# Mutating a minibinder against a bacterial DUF309 domain-containing protein

Target sequence: MSDIERFIQAVQNEEFAPAHEMLEHDWLEYKKTYRANDDQTAYKKAKALQGLINGTTALALYKKGKIQSYEKVWSTFLKYEHYLNEITLPQHNYFLQAQKLLHIKNKNITS

Starting binder sequence: MSEELLELSDLTEEQLEYIEKIARIYSVNISDPDLSDEERLFFVELFLDYMRDKGFDPAVGFRVLAERLKEIQ

A model of the two together, with the target as the first chain:
């Protein structure tokens, strides 16, 4: 099972804290590519992953009752999620599913 | 405070690698020029809280984070 599939499964099960660690390897590789080559596509891919990581981090904070922290972290997911529409990742449809799933969980948990 | 929290000398290699991984994740937010100074400071505080939640001395976490931030400069 790929890292993005593990991420989706963790978010579906509302295991938000473990989920924030699952995309780190891919994120780091895109950041390295950006640094090595000034690759703007890799920059955008790293930002997209940063957004998803922050989205699950925010929901973990909400479940712990840290609502002000949740709001601040959630806003960074909202800031960066648009990058998913500007690049194509391997298994890209799963990244789009993850984005939608975070919004669904956010609506259900915070309403 | 230090008696219930793991200090640097108490860490296994696996625990240190874990702290470095988490510091790496948070350092991207902390060093992100597209975030405000207040947002970046907030992520420092969030990282330190996460270290405490995992049973690590925040001073160890902060030292690892500081070294990571120097490296990305």
């Amino acid at each position: 099972m790929s890292d993005i599939e593990r991420f989706i499964q963790a978010v579906q099960n509302e295991e938000f804290a473990p989920a924030h660690e699952m995309l780190e390897h891919d994120w780091l590789e895109y950041k390295k590519t950006y640094r090595a080559n000034d690759d703007q596509t890799a920059y955008k891919k790293a930002k997209a992953l940063q957004g998803l990581i922050n989205g699950t981090t925010a929901l973990a904070l909400y479940k712990k009752g840290k609502i002000q922290s949740y709001e601040k972290v959630w806003s960074t997911f909202l800031k960066y999620e648009h990058y998913l529409n500007e690049i194509t990742l391997p298994q890209h449809n799963y990244f789009l599913q993850a984005q939608k799933l975070l919004h669904i969980k956010n609506k259900n948990i915070t309403s | 405070m230090s008696e219930e929290l793991l200090e640097l000398s108490d860490l296994t290699e696996e625990q240190l690698e874990y702290i470095e991984k988490i510091a790496r994740i948070y350092s991207v937010n902390i060093s992100d020029p597209d975030l405000s100074d207040e947002e970046r400071l907030f992520f420092v505080e969030l990282f330190l809280d996460y270290m405490r939640d995992k049973g690590f001395d925040p001073a160890v976490g902060f030292r690892v984070l500081a070294e990571r931030l120097k490296e990305i400069q």

Every structure and effect described here comes from computational prediction, not from measurement.

## Mutant 1: N29D

N29D is predicted to bind much more weakly than the starting design. Asn29, in the binder's first helix, hydrogen bonds to target Gln50 and Asn54, and with aspartate there the binder has no reliable placement. The shape is nearly the same, so the likely trouble is losing a hydrogen bond donor and putting a charge between two neutral amides.

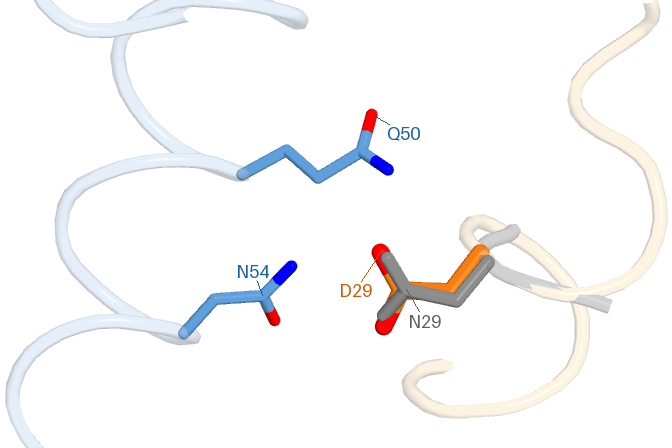
N29D laid onto the earlier pose beside target Gln50 and Asn54, with the old side chain gray, the new one orange and target residues blue. The close-ups each come from a single predicted structure, whose polar contacts are dashed; the text counts only contacts that most of the models share.

## Mutant 2: R24K

With R24K, the modelled interaction gets stronger. Arg24 in the binder's first helix only grazes target Glu24, Trp27 and Leu28, whereas lysine settles against that glutamate. Binder Arg68 also gains a salt bridge to it, so the smaller cation may let both side chains fit around one acid. R24K is carried forward.

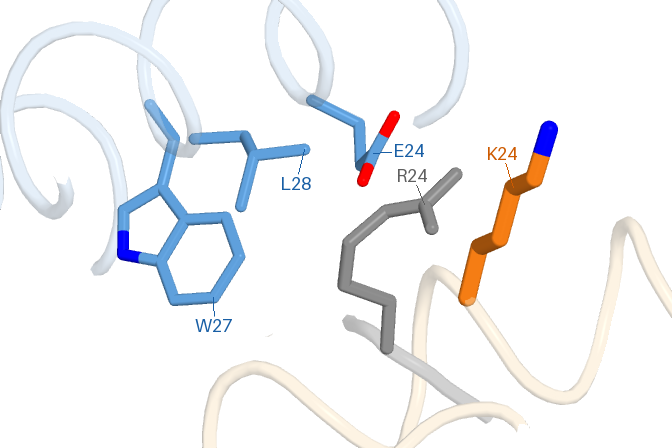
R24K with target Glu24, Trp27 and Leu28.

## Mutant 3: L35Q

L35Q is expected to hurt. Leu35, in the loop after the binder's first helix, lightly brushes target Gln50, Lys79 and Tyr80. Glutamine makes similarly faint contact with Gln50, Thr76 and Tyr80, so the contacts don't explain the drop. Leucine stays.

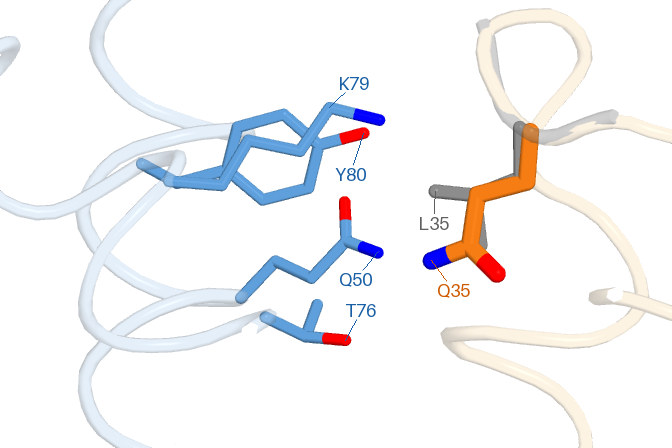
L35Q with target Gln50, Thr76, Lys79 and Tyr80.

## Mutant 4: E39P

Predicted binding is far weaker with E39P. Glu39 in the binder's second helix hardly reaches target Lys79, yet the mutant cannot be docked with confidence. Proline restricts the backbone and lacks an amide hydrogen, so it may disturb how this helix is presented.

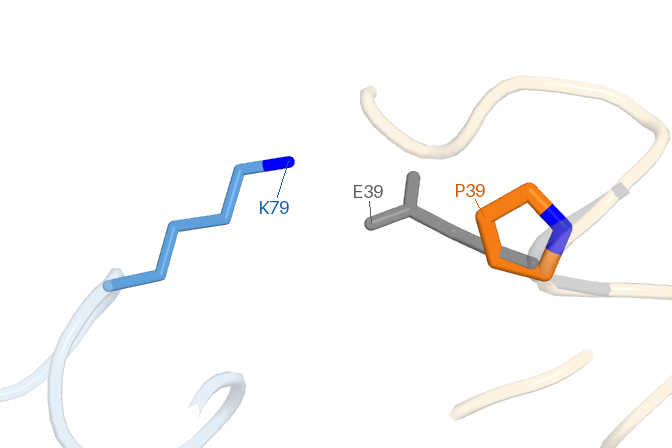
E39P laid onto the earlier pose, with target Lys79.

## Mutant 5: L46Q

L46Q makes the modelled interaction much weaker. Leu46 in the binder's second helix rests against target Leu61, and with glutamine the binding geometry becomes uncertain. A polar amide is probably a poor partner for that hydrophobic spot.

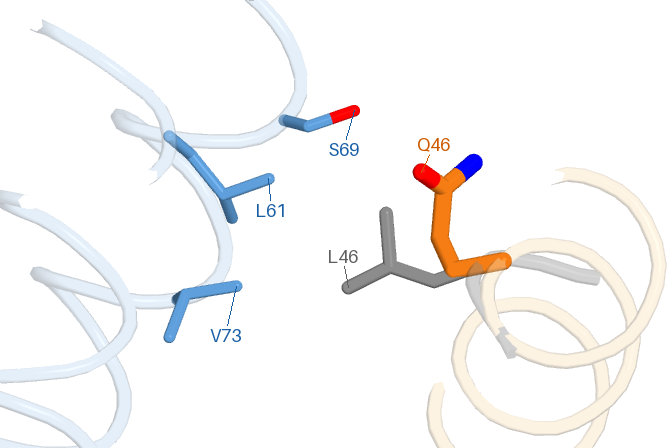
L46Q laid onto the earlier pose, with target Leu61, Ser69 and Val73.

## Mutant 6: E39R/F43W

The double mutant E39R/F43W is predicted to bind much more weakly. In the binder's second helix, Arg39 swaps a glancing contact with target Lys79 for a hydrogen bond to Thr76. Trp43 keeps phenylalanine's contact with target Val73 and adds Asn54 and Thr57, while binder Ile72 comes away from target Trp27.

The bulky indole may shift the binder, or arginine may be unwelcome near the target's lysines. The two effects can't be separated, and neither mutation is kept.

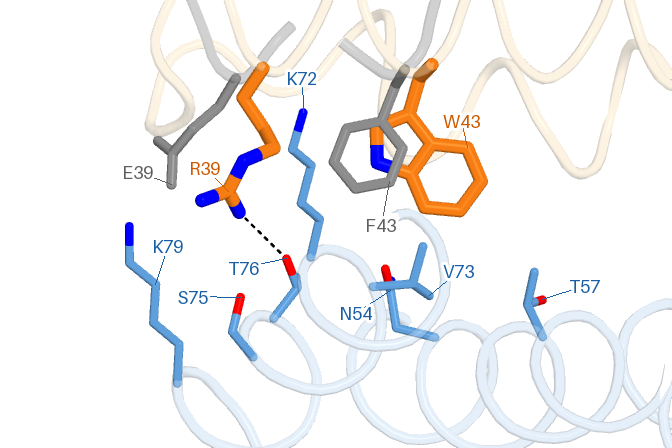
E39R/F43W with target Asn54, Thr57, Val73, Thr76 and Lys79.

## Mutant 7: D32E

D32E is expected to hurt badly. From the binder's loop, Asp32 forms a salt bridge with target Lys47 and hydrogen bonds to Gln50 and Tyr80. Glutamate preserves the charge but yields no dependable complex, which suggests that this site is sensitive to one extra methylene.

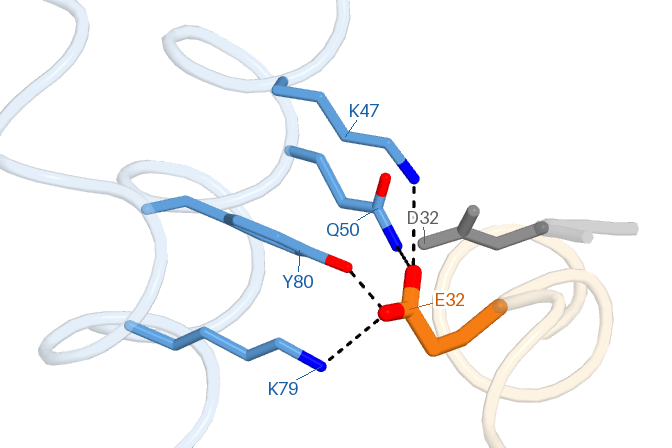
D32E with target Lys47, Gln50, Lys79 and Tyr80.

## Mutant 8: V28I

V28I is predicted to bind more tightly. Val28 in the binder's first helix lies against target Trp27 and Gln50, and isoleucine keeps both while reaching target Glu24. Binder Ile25 also picks up that glutamate, although binder Ile72 loses Trp27. The extra carbon plausibly fills spare room while keeping the side chain branched and nonpolar. The best design so far is now R24K/V28I.

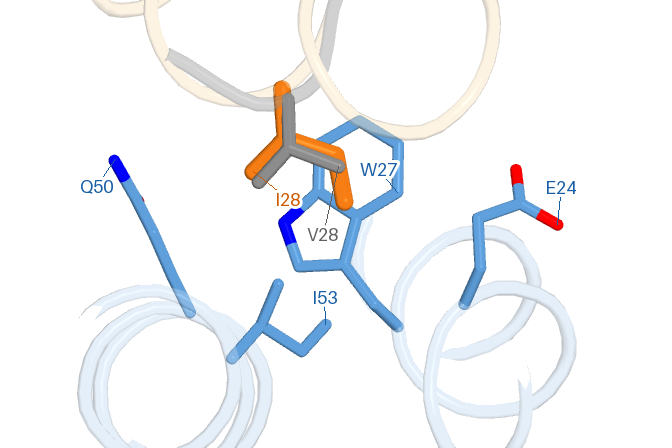
V28I with target Glu24, Trp27, Gln50 and Ile53.

## Mutant 9: L46F

The modelled interaction gets much weaker with L46F. Phenylalanine retains leucine's contact with target Leu61 and adds Ser69, and binder Ile72 now meets target Trp27 and Lys31, so the contacts alone don't account for the result. Taken with L46Q, it suggests that this position needs leucine's size and shape as well as its hydrophobicity.

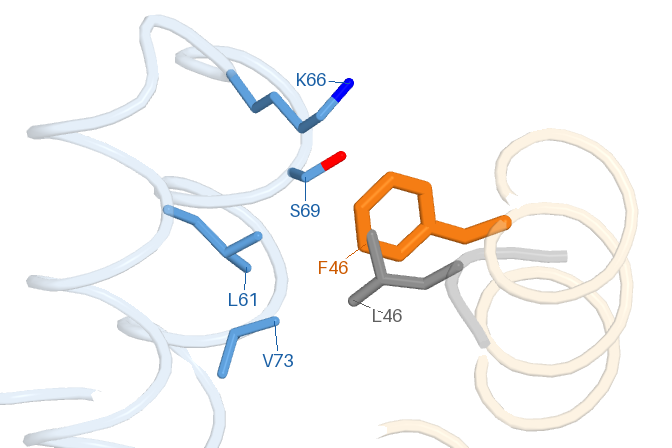
L46F with target Leu61, Lys66, Ser69 and Val73.

## Mutant 10: F43Y/Y50E

Together, F43Y/Y50E are expected to help. Both lie in the binder's second helix. Tyr43 keeps the ring against target Val73 and adds hydrogen bonds to Asn54 and Thr76, which phenylalanine has no hydroxyl to make. Glu50 forms a salt bridge with target Lys64, which the old tyrosine only skimmed.

Elsewhere, binder Ile25 leaves target Glu24 and, along with binder Tyr26, meets target Thr57, while binder Asp34 nestles against target Lys47. Both mutations make chemical sense, but either could supply most of the gain. Both join the best design so far.

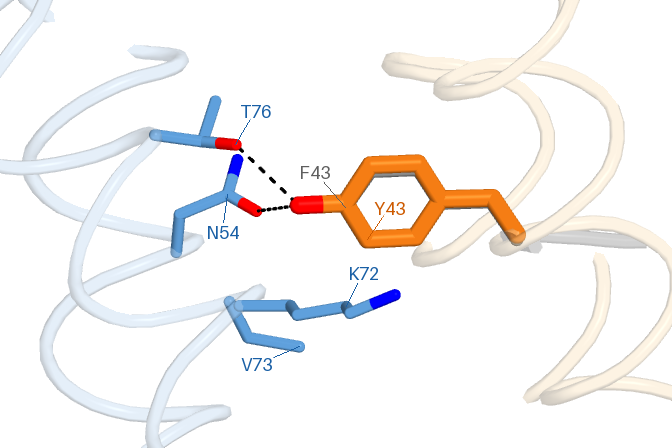
F43Y with target Asn54, Lys72, Val73 and Thr76.

## Mutant 11: D32E

On this updated background, D32E is predicted to bind far more weakly. This time binder Glu32 makes the same bonds as aspartate, to target Lys47, Gln50 and Tyr80. However, binder Asp34 loses its hold on target Tyr43 and Lys47, while binder Glu39 gains a salt bridge to target Lys72. The longer side chain may keep its partners only by displacing the loop. Asp32 stays.

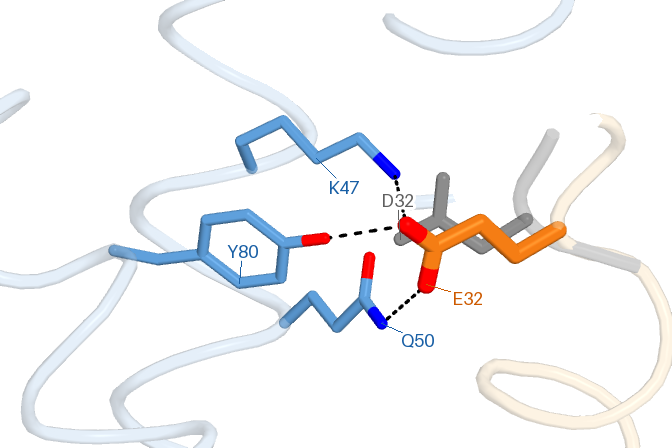
D32E with target Lys47, Gln50 and Tyr80.

## Mutant 12: L35P

L35P weakens the modelled interaction. In the best design so far, Leu35 leans on target Lys79 and Tyr80. Proline makes no consistent contact with the target, and binder Asp34 sits less snugly against target Lys47. Since glutamine also lowers predicted binding, leucine's nonpolar bulk may help seat the loop.

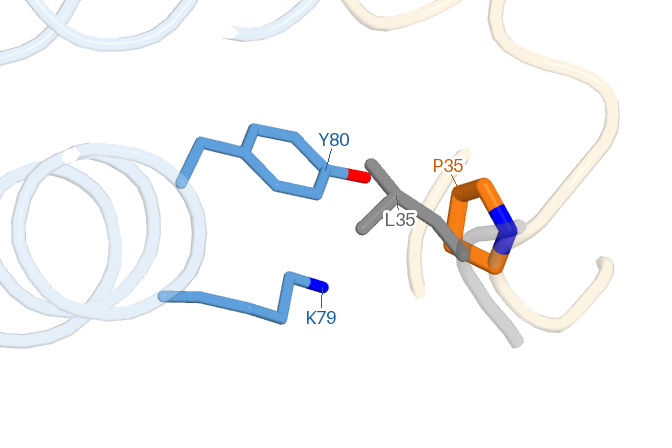
L35P with target Lys79 and Tyr80.

## Mutant 13: N29H/Y43H

Predicted binding falls steeply with N29H/Y43H. Binder Asn29 and Tyr43 both hydrogen bond to target Asn54, and to Gln50 and Thr76 respectively. With two histidines, no trustworthy arrangement emerges. Histidine is bulkier than asparagine and shorter than tyrosine, so it may miss the required geometry at either site or both.

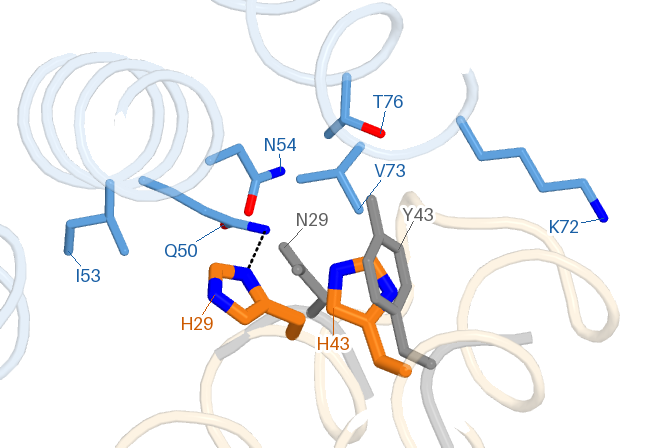
N29H/Y43H with target Gln50, Asn54, Val73 and Thr76.

## Mutant 14: D34M

D34M leaves predicted binding about the same. In the binder's loop, Asp34 hydrogen bonds to target Tyr43 and pairs with Lys47, whereas methionine lies against target Tyr80. Binder Tyr43 gains a hydrogen bond to the backbone of target Lys72, and binder Glu39 loses its salt bridge to target Lys79.

The new contacts may offset the old, or Asp34's bonds may be worth little, in which case losing them would not explain D32E. The mutation is not carried forward.

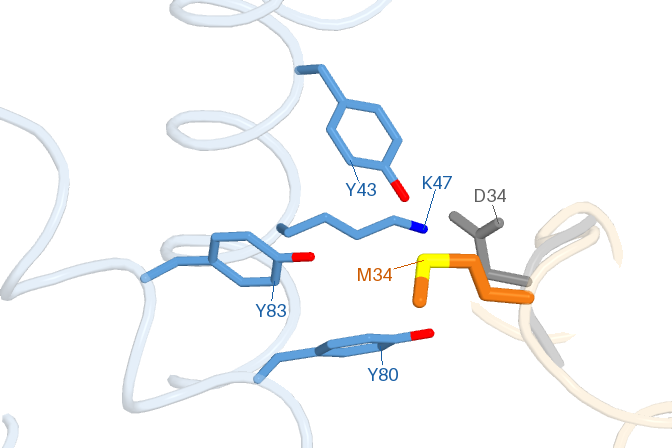
D34M with target Tyr43, Lys47, Tyr80 and Tyr83.

## Mutant 15: Y43V

Y43V is expected to hurt a great deal. Binder Tyr43 covers target Val73 and bonds to Asn54 and Thr76, and with valine the binder's position is no longer well defined. Valine has no hydroxyl and is probably too short to replace the ring.

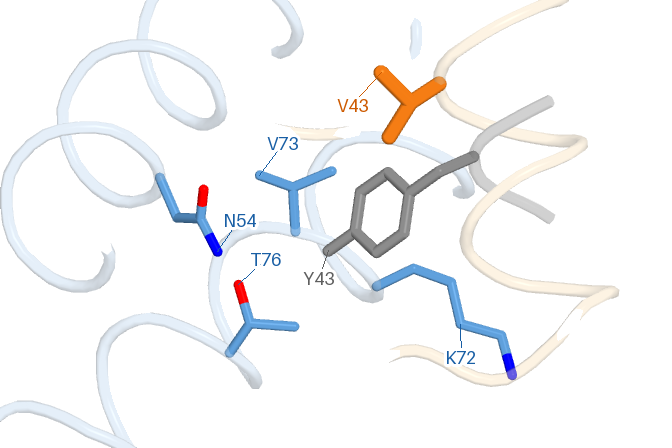
Y43V with target Asn54, Lys72, Val73 and Thr76.

## Mutant 16: I25F/I28E

With I25F/I28E, the modelled interaction gets much weaker. In the binder's first helix, Ile25 touches target His20 and Thr57, while phenylalanine drops His20 and spreads over Trp27, Ile53, Asn54 and Thr57. Glu28 keeps target Trp27 but trades Gln50 and Ile53 for Leu28 and salt bridges to Lys31 and Arg35.

Binder Lys24 gains target Leu28, but binder Lys21, Tyr26 and Leu46 lose close contact with target Glu21, Thr57 and Ser69 respectively. This suggests a shift that the new salt bridges cannot pay for, though either mutation could cause it. Neither is kept.

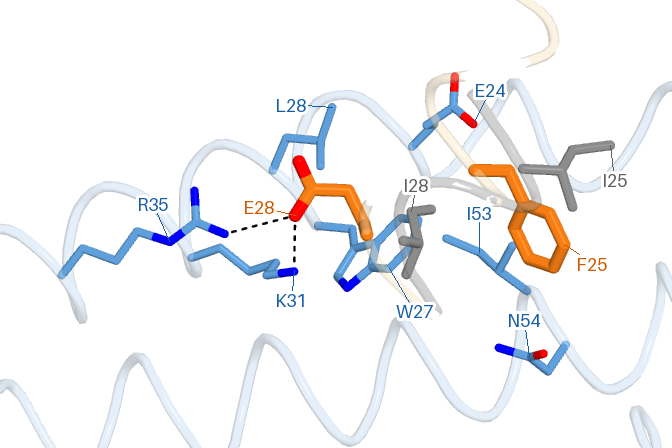
I25F/I28E with target Trp27, Leu28, Lys31, Arg35, Ile53 and Asn54.

## The resulting design and what the target wants

The best design overall is R24K/V28I/F43Y/Y50E. It is predicted to bind much more tightly than the starting design, with a confidently modelled interface.

Final binder sequence: MSEELLELSDLTEEQLEYIEKIAKIYSINISDPDLSDEERLFYVELFLDEMRDKGFDPAVGFRVLAERLKEIQ

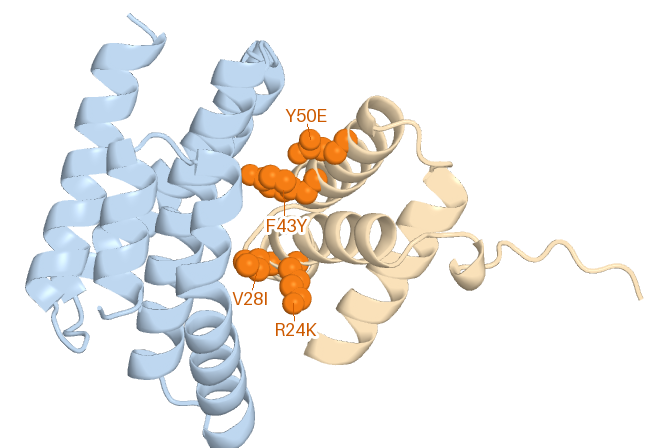
The whole final complex, with the target pale blue, the binder pale orange and side chains that differ from the start as orange spheres.

The predictions favor a precisely fitted polar center. The binder needs a neutral amide at 29 for target Gln50 and Asn54, and a short acid at 32 for target Lys47, Gln50 and Tyr80. Position 43 suits a six-membered aromatic ring over target Val73, with tyrosine also reaching Asn54 and Thr76.

Around that center, they favor medium-sized aliphatic side chains: isoleucine at 28 against target Trp27 and Ile53, leucine at 35 against Lys79 and Tyr80, and leucine at 46 against Leu61. Lysine at 24 suits target Glu24, and glutamate at 50, tested only together with F43Y, complements target Lys64. Binder position 34 accepts either aspartate or methionine.

The predictions argue against an acid at 29, a longer acid at 32, a small side chain at 43, glutamine at 35 or 46, phenylalanine at 46, and proline at 35 or 39. Extra contacts alone are a poor guide, since several bulkier mutants touch more of the target yet are predicted to bind far more weakly.